Client: Which surface of the target does this antibody Fv cover? The target is Immunity protein 22 from Flavobacteriaceae, possibly just one domain of it.

Target sequence: MRTEKSHFWIGKFENESLYYNFIAEDDSRYELEDYDAIPVSKFAKSQGEIWIDHDFMESRFEKPTKDIKNQFNKYSYSNHWESELENRCSKLSESEFNTLIFISEDQIKNPKSIKETGITLEYLGVIEYEI

Starting Fv: VH: EVQLVQSGAEVKKPGSSVKVSCKASGYPFTYRNLSWVRQAPGQGLEWMGVIYPRRRETNYAQKFQGRVTITADESTSTAYMELSSLRSEDTAVYYCARLDTMGFGPLDYWGQGTLVTVSS VL: NFMLTQPHSVSESPGKTVTISCTRSSGSIRNDKLQWYQQRPGSAPTTVIYEYDERPSGVPDRFSGSIDSSSNSASLTISGLKTEDEADYYCQSYDLSLRALVFGGGTKLTVL

Backbone model:
Amino acid sequence: MRTEKSHFWIGKFENESLYYNFIAEDDSRYELEDYDAIPVSKFAKSQGEIWIDHDFMESRFEKPTKDIKNQFNKYSYSNHWESELENRCSKLSESEFNTLIFISEDQIKNPKSIKETGITLEYLGVIEYEI
Amino acid sequence: EVQLVQSGAEVKKPGSSVKVSCKASGYPFTYRNLSWVRQAPGQGLEWMGVIYPRRRETNYAQKFQGRVTITADESTSTAYMELSSLRSEDTAVYYCARLDTMGFGPLDYWGQGTLVTVSS
Amino acid sequence: NFMLTQPHSVSESPGKTVTISCTRSSGSIRNDKLQWYQQRPGSAPTTVIYEYDERPSGVPDRFSGSIDSSSNSASLTISGLKTEDEADYYCQSYDLSLRALVFGGGTKLTVL
Repeated sequence: MRTEKSHFWIGKFENESLYYNFIAEDDSRYELEDYDAIPVSKFAKSQGEIWIDHDFMESRFEKPTKDIKNQFNKYSYSNHWESELENRCSKLSESEFNTLIFISEDQIKNPKSIKETGITLEYLGVIEYEI
Repeated sequence: EVQLVQSGAEVKKPGSSVKVSCKASGYPFTYRNLSWVRQAPGQGLEWMGVIYPRRRETNYAQKFQGRVTITADESTSTAYMELSSLRSEDTAVYYCARLDTMGFGPLDYWGQGTLVTVSS
Repeated sequence: NFMLTQPHSVSESPGKTVTISCTRSSGSIRNDKLQWYQQRPGSAPTTVIYEYDERPSGVPDRFSGSIDSSSNSASLTISGLKTEDEADYYCQSYDLSLRALVFGGGTKLTVL
């Protein structure tokens, strides 16, 4: 039996431009002599990391929906973790989301929820699932 | 502009080794992982391995364990793939290719390829 | 530890639609993101579909991707087929347990 552990966030971005600016690699780093002078993305910064490897991360900006399962169809191994994710989402006061983020557990040491203007991301913990 | 420029074609004898270079430009070298993929004449694409330059880690396809070594030189933004104990079936075009930052594993930029011919 | 199986060749006339399949041998096709590459003779591959059904900028909308969980497969569909579409096409996924890329065997598309 082989398993993977990933951190999961569910949330809502006001619009797609705000989502992209938060998730995407910060191109301004290419102009610096010390690329580690600033975090690779606003998401990485929000989690206290200078660098995260996007090969181990999945995220999409979706139409807002209360039916989270229909949003999961394109995510890796979603049929192995979607029930647990839905259970954890059922405990939240917010019921409508447009963004899921998950990343391998080893990429982020101190994961946290984010609440900023136009951005809400709820950290749901680690889910372990068969792969 | 992102570019991956590989070293030139090589002709090798069986039992020898080859080392192909891949010089990256247009992005911070350690920010993206690089895979090596080969293609024998008339055949499909075959993944050989990946290097994570920032972590200085590698992962190799099982078929090539013990024969392939992938390295990187951050100061020259160059990755290398060395394949040892060459056989005639190692005749192929060898590509380096960059992994995209958006998700698991799309290869968004490819080198031009390096033909390695193994013949006695 | 899975394989991706593609037909060796497909052919179709200009203006018609062709579909190229990519079947995963074990584990769900939904488990790992899947890409499609086009390779013309003498050239490196280029991405025509990523993440099952997304098109990179510059790829015509007559290229589309889909998945079918019941057959455990992905498909590349090319409508309005043009002679310039004649190429080899590869699907590619990611084996998360091995942290390894997996390519399909490739499909030669002939436009008659």

Consultant: The modelled site spans loops, helices and strands, mixing charged and aromatic side chains. I mark binder residues HC or LC for the heavy or light chain, numbered sequentially along each. Nothing here is measured: the structures are predicted, and each effect is judged by the model's interface score.

Client: What does the substitution HC G105R do?

Consultant: Predicted affinity rises sharply, and this candidate becomes the current lead. The model cannot place the starting Fv reliably, but with arginine in CDR-H3 it finds a pose. HC Arg105 makes no lasting target contact, so the contacts don't explain the gain. Replacing a flexible glycine may steady the loop.

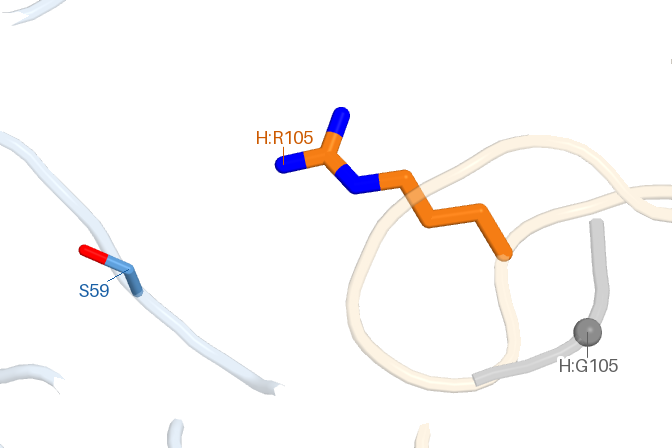
HC G105R near target Ser59, with the old side chain gray, the new one orange and target residues blue. Throughout, dashed lines are the polar contacts of just the one model drawn; some don't hold up in repeat predictions, and the text doesn't count them.

Client: What about HC Y27R, N33D and F104N together?

Consultant: That candidate outperforms the current lead in silico, and all three carry forward. The pose shifts. In CDR-H1, HC Arg27 rests against target Tyr30, which the tyrosine only grazed. HC Asn33 had hydrogen bonds to target Asp53 and Asp55, whereas HC Asp33 bonds to Asp55 through its backbone and brings like charges together. HC Phe104 only brushed target Asp55, but Asn104 lies against target Arg60 and hydrogen-bonds with Tyr20 and Phe61. This comparison alone cannot divide the credit.

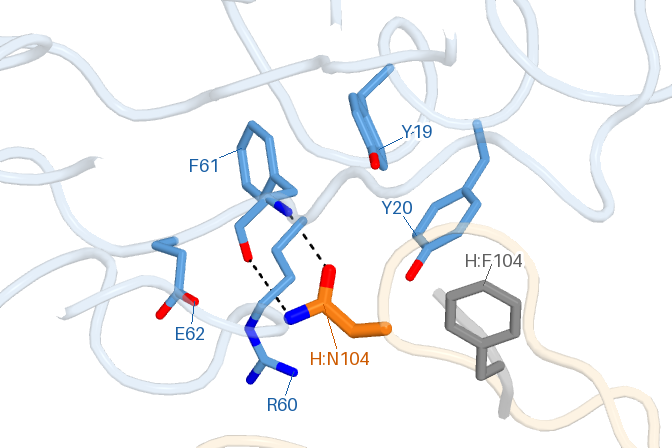
HC F104N, with the old binder laid onto the new pose, near target Tyr20, Arg60 and Phe61.

Client: And if HC R27Y restores the tyrosine?

Consultant: The Fv is far less likely to bind, by the model, so HC Arg27 stays. Where the arginine lay against target Tyr30, there is now no reliable pose at all, which suggests it helps anchor this arrangement.

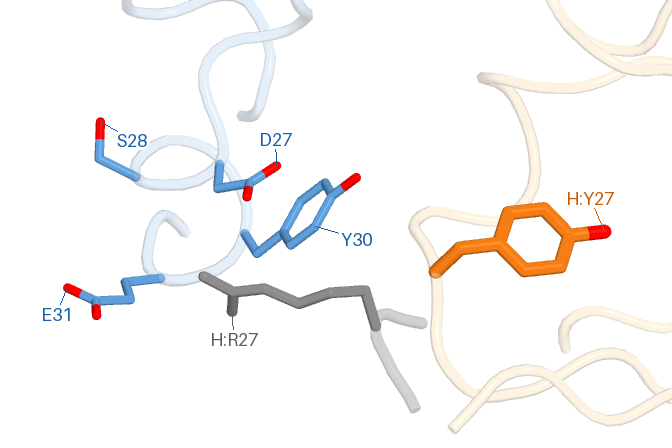
HC R27Y beside target Asp27, Ser28, Tyr30 and Glu31.

Client: How does LC N31S fare?

Consultant: It is far inferior by the score and is dropped. Like asparagine, serine at this CDR-L1 position sits against target Tyr77 and makes a backbone-to-backbone hydrogen bond with it. Elsewhere, HC Arg32 loses its packing against target His54, but the local contacts don't explain so large a fall.

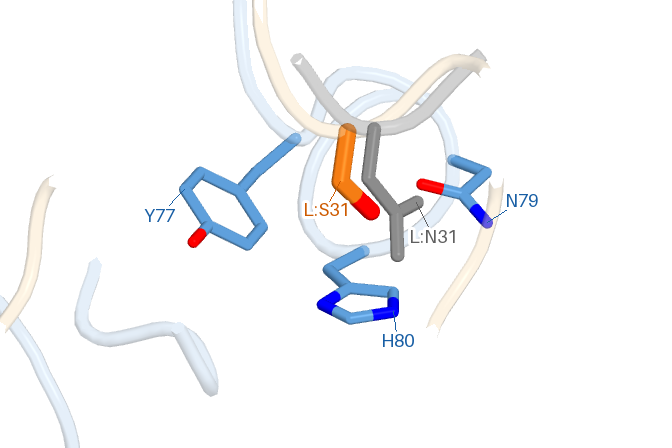
LC N31S beside target Tyr77, Asn79 and His80.

Client: What happens with HC D33N and D100N?

Consultant: This candidate is predicted to bind more tightly and becomes the current lead. Both aspartates sat near target Asp55. HC Asn33 keeps the packing and backbone bond there and adds a side-chain hydrogen bond, while HC Asn100 in CDR-H3 has no persistent contact. Relief of charge repulsion probably outweighs the loss of HC Asn104's hydrogen bonds and HC Met102's contact with target Ala24, though neither substitution is tested alone.

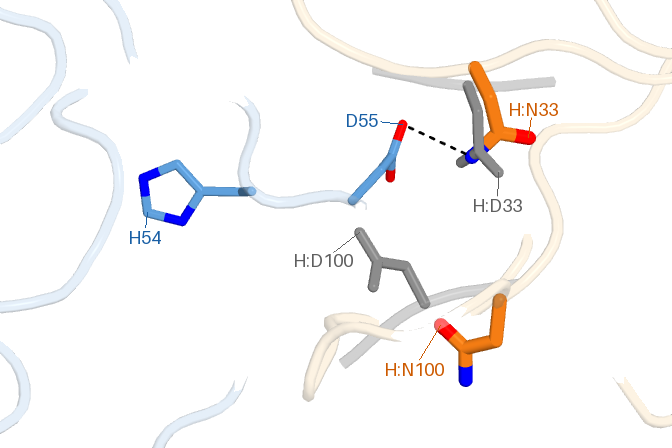
HC D33N and D100N near target His54 and Asp55.

Client: What about HC Y52A, R55Y and R105T?

Consultant: Predicted affinity falls, and none is kept. In CDR-H2, HC Tyr52 and Arg55 both leaned on target Phe56, and the arginine formed salt bridges with target Asp53 and Asp106. The small alanine makes no stable contact, and the new tyrosine meets target Trp51 instead. HC position 105 still has no regular partner. The CDR-H2 losses are a plausible cause, but the three effects are entangled.

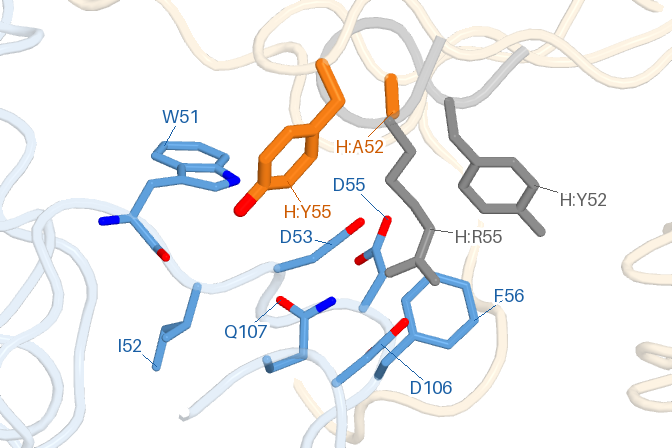
HC R55Y and Y52A near target Trp51, Asp53, Phe56 and Asp106.

Client: And LC Y52D with R99Y?

Consultant: The pair underperforms in silico and is set aside. LC position 52 in CDR-L2 still skims target Lys74, and LC position 99 in CDR-L3 still lies against target Phe56. Other contacts rearrange: HC Arg32 gains a salt bridge to target Asp27, while those from HC Arg55 to target Asp53 and LC Lys33 to target Glu58 disappear. The cost may therefore be indirect.

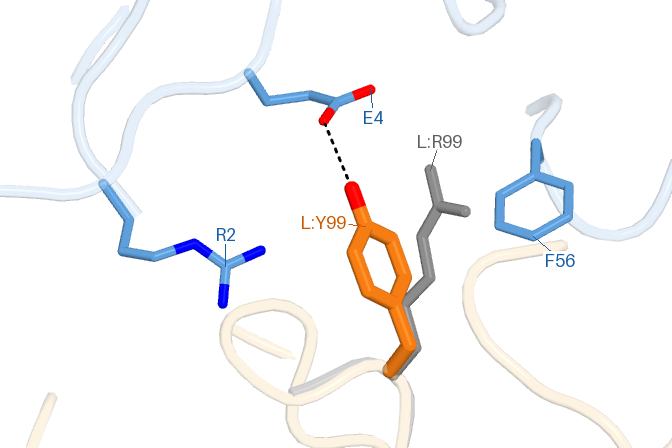
LC R99Y near target Arg2, Glu4 and Phe56.

Client: What do LC N31D and L34V do?

Consultant: Predicted affinity is about unchanged, so the current lead stands. LC Asp31 preserves the contacts with target Tyr77 and adds a hydrogen bond to target His80. Neither residue at LC position 34 engages the target consistently. Aspartate may be tolerated because its shape resembles asparagine's.

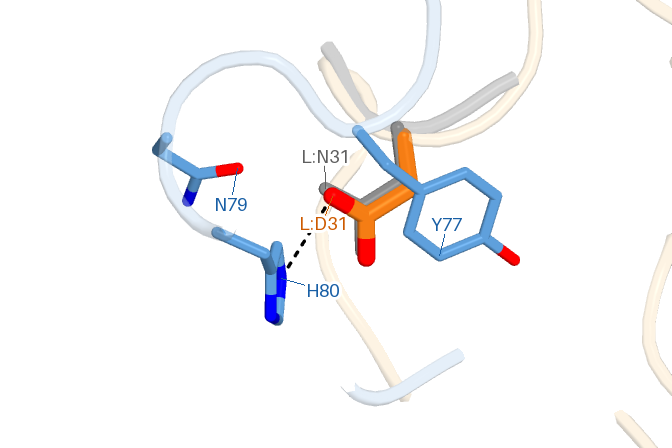
LC N31D beside target Tyr77, Asn79 and His80.

Client: Suppose LC N31D comes with LC D32N and K33Y.

Consultant: That candidate is roughly level by the score and is not adopted. LC positions 31 and 32 keep their hold on target Tyr77. LC Lys33 formed a salt bridge with target Glu58 but sat near the positive Arg60. The tyrosine hydrogen-bonds to both and rests against target Lys74, perhaps an even trade.

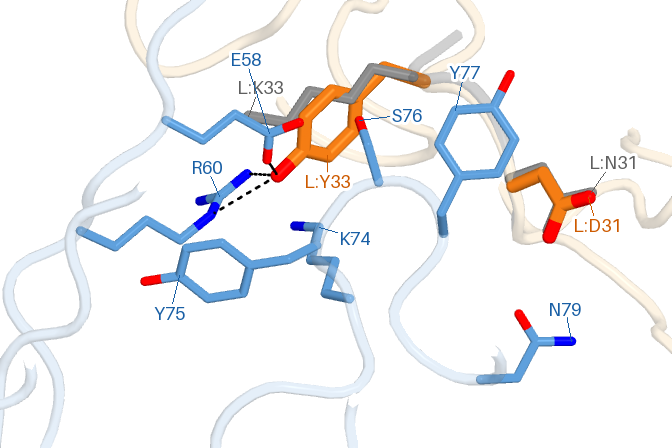
LC K33Y and N31D near target Glu58, Arg60, Lys74 and Tyr77.

Client: What does HC R27Y do in the current lead, with its two new asparagines?

Consultant: It is predicted to bind far more weakly and is rejected. Here HC Arg27 packs against target Asp27 and forms a salt bridge with it. Neutral tyrosine cannot replace that pairing and only brushes target Tyr30. HC Asn33 also loses its backbone bond to target Asp55, and new hydrogen bonds elsewhere apparently don't compensate.

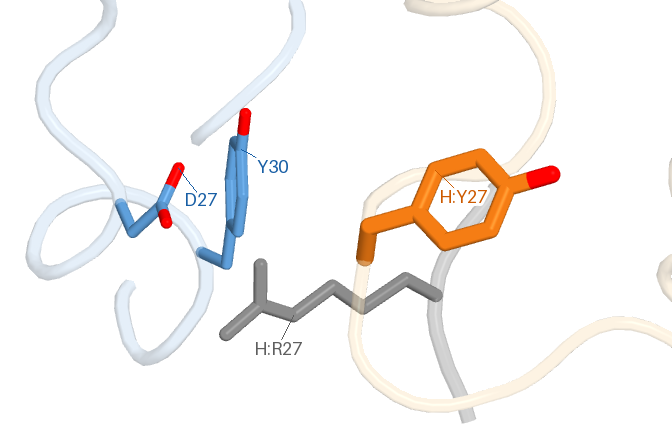
HC R27Y beside target Asp27 and Tyr30.

Client: And HC R27Y combined with LC R30G and N31D?

Consultant: Predicted affinity falls steeply, leaving the current lead in place. The salt bridge to target Asp27 goes again, as does HC Arg55's to target Asp53. LC Gly30 loses the arginine's hydrogen bond to the backbone of target Asn73 and just grazes Tyr75. LC Asp31's backbone bond moves from target Tyr77 to Ser76. Since HC R27Y alone is so costly, the LC contribution is unclear.

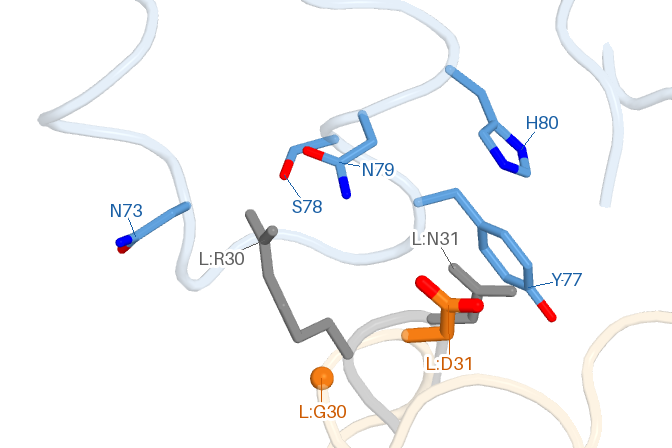
LC N31D and R30G near target Asn73, Tyr77 and His80.

Client: How about LC K33Y by itself?

Consultant: It roughly ties in silico, and the lysine stays. Tyrosine packs against and hydrogen-bonds to target Glu58 and Arg60. Giving up lysine's attraction to one and repulsion from the other seems to balance out.

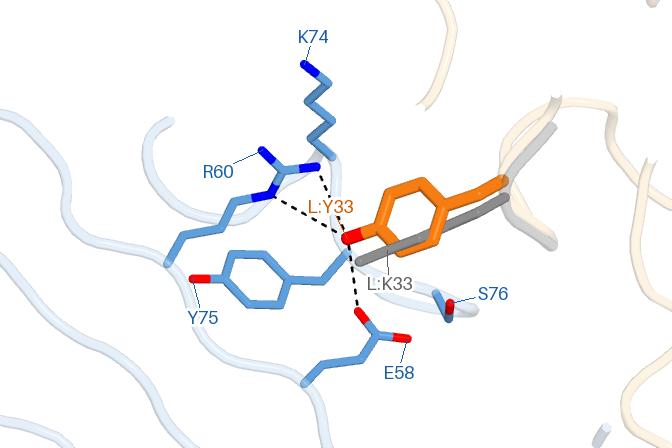
LC K33Y near target Glu58, Arg60 and Lys74.

Client: What is the effect of HC R55E?

Consultant: The candidate is inferior by the score and is not kept. Arginine's salt bridges to target Asp53 and Asp106 vanish, along with its packing against target Phe56. Glutamate puts a negative charge against Asp53, which is probably repulsive.

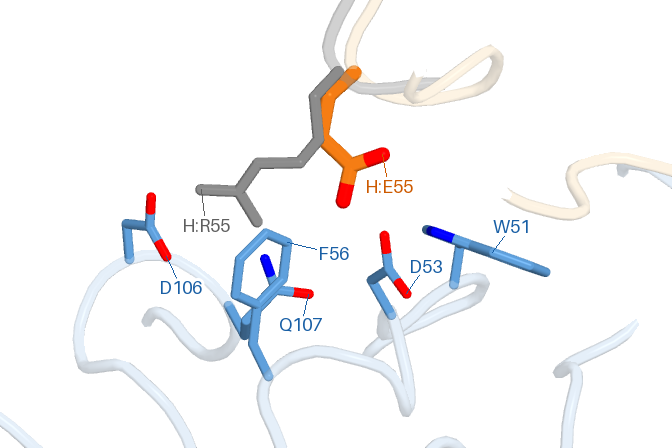
HC R55E near target Asp53, Phe56 and Asp106.

Client: And LC N31T?

Consultant: By the model, it is less likely to bind, so asparagine remains. Threonine keeps the same contacts with target Tyr77, but neighbouring LC Asp32 loses its hydrogen bond and packing there. The differently shaped side chain may disturb how the loop sits.

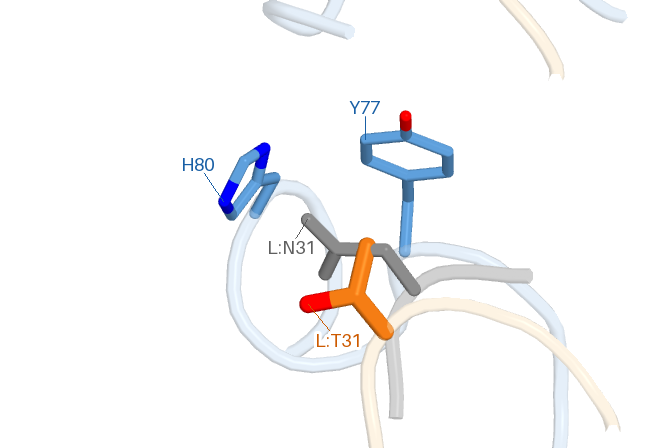
LC N31T beside target Tyr77 and His80.

Client: What about HC R27Y with only LC N31D?

Consultant: It underperforms the current lead in silico and is discarded. HC Tyr27 finds no stable partner in place of target Asp27, while LC Asp31 keeps the contacts with target Tyr77. The fall is smaller than with HC R27Y alone. New contacts, such as HC Leu99 against target Asp55, might cushion it.

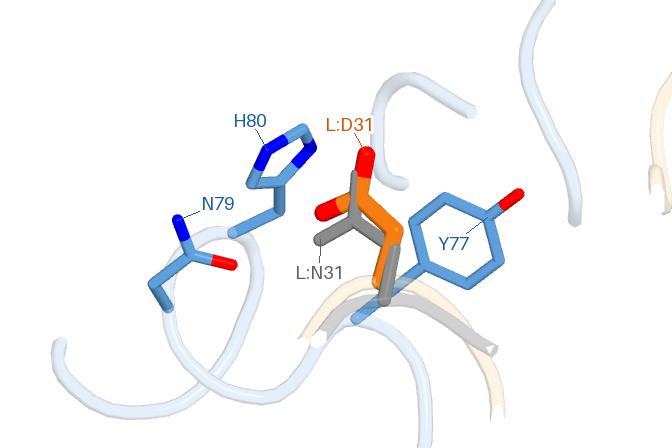
LC N31D near target Tyr77, Asn79 and His80.

Client: How does HC R55H compare?

Consultant: It is predicted to bind more weakly, so arginine is retained. Histidine merely skims target Gln107, giving up the contacts with target Asp53, Asp106 and Phe56. Being shorter and mostly neutral, it probably lacks both the reach and the charge.

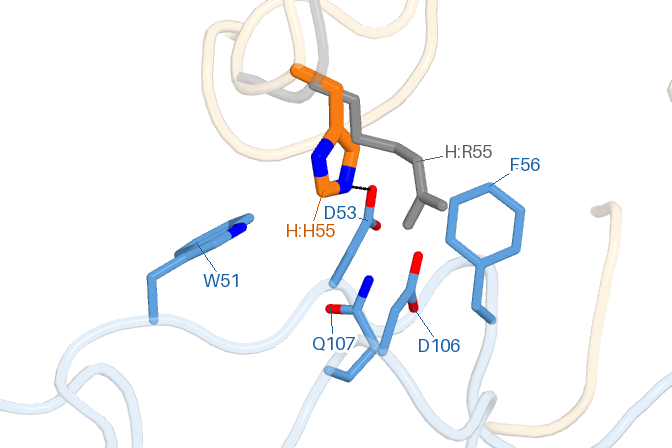
HC R55H near target Asp53, Phe56, Asp106 and Gln107.

Client: Which design comes out best overall?

Consultant: The one carrying HC Y27R, D100N, F104N and G105R, with HC Asn33 restored. It far outperforms the start in silico, although its predicted interface is only moderately confident.

Final Fv: VH: EVQLVQSGAEVKKPGSSVKVSCKASGRPFTYRNLSWVRQAPGQGLEWMGVIYPRRRETNYAQKFQGRVTITADESTSTAYMELSSLRSEDTAVYYCARLNTMGNRPLDYWGQGTLVTVSS VL: NFMLTQPHSVSESPGKTVTISCTRSSGSIRNDKLQWYQQRPGSAPTTVIYEYDERPSGVPDRFSGSIDSSSNSASLTISGLKTEDEADYYCQSYDLSLRALVFGGGTKLTVL

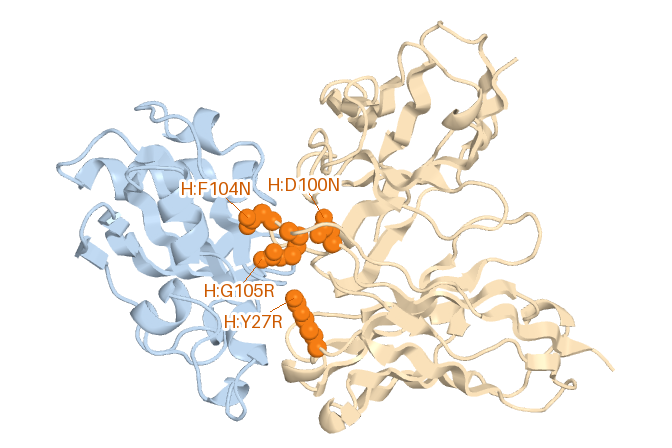
The whole final complex, with the target pale blue, the binder pale orange and side chains that differ from the start as orange spheres.

Client: So what does this target want from a binder?

Consultant: The predictions favor long, positive side chains facing its acids: HC Arg27 at target Asp27, and HC Arg55 at target Asp53 and Asp106. Near target Asp55, they prefer neutral asparagines at HC positions 33 and 100, judged as a pair. They also prefer arginine to glycine at HC position 105, without a direct contact to explain it.

Target Phe56 is covered by bulky side chains, including HC Tyr52, HC Met102 and LC Leu96, while LC Glu51, Asp53 and Glu54 pair with the basic patch of target Arg60 and Lys74. None of those binder residues is tested alone. Beside target Tyr77, the model favors asparagine at LC position 31 and appears to tolerate aspartate, and LC position 33 accepts lysine or tyrosine.

The predictions argue against tyrosine at HC position 27, glutamate or histidine at HC position 55, paired acids near target Asp55, and serine or threonine at LC position 31.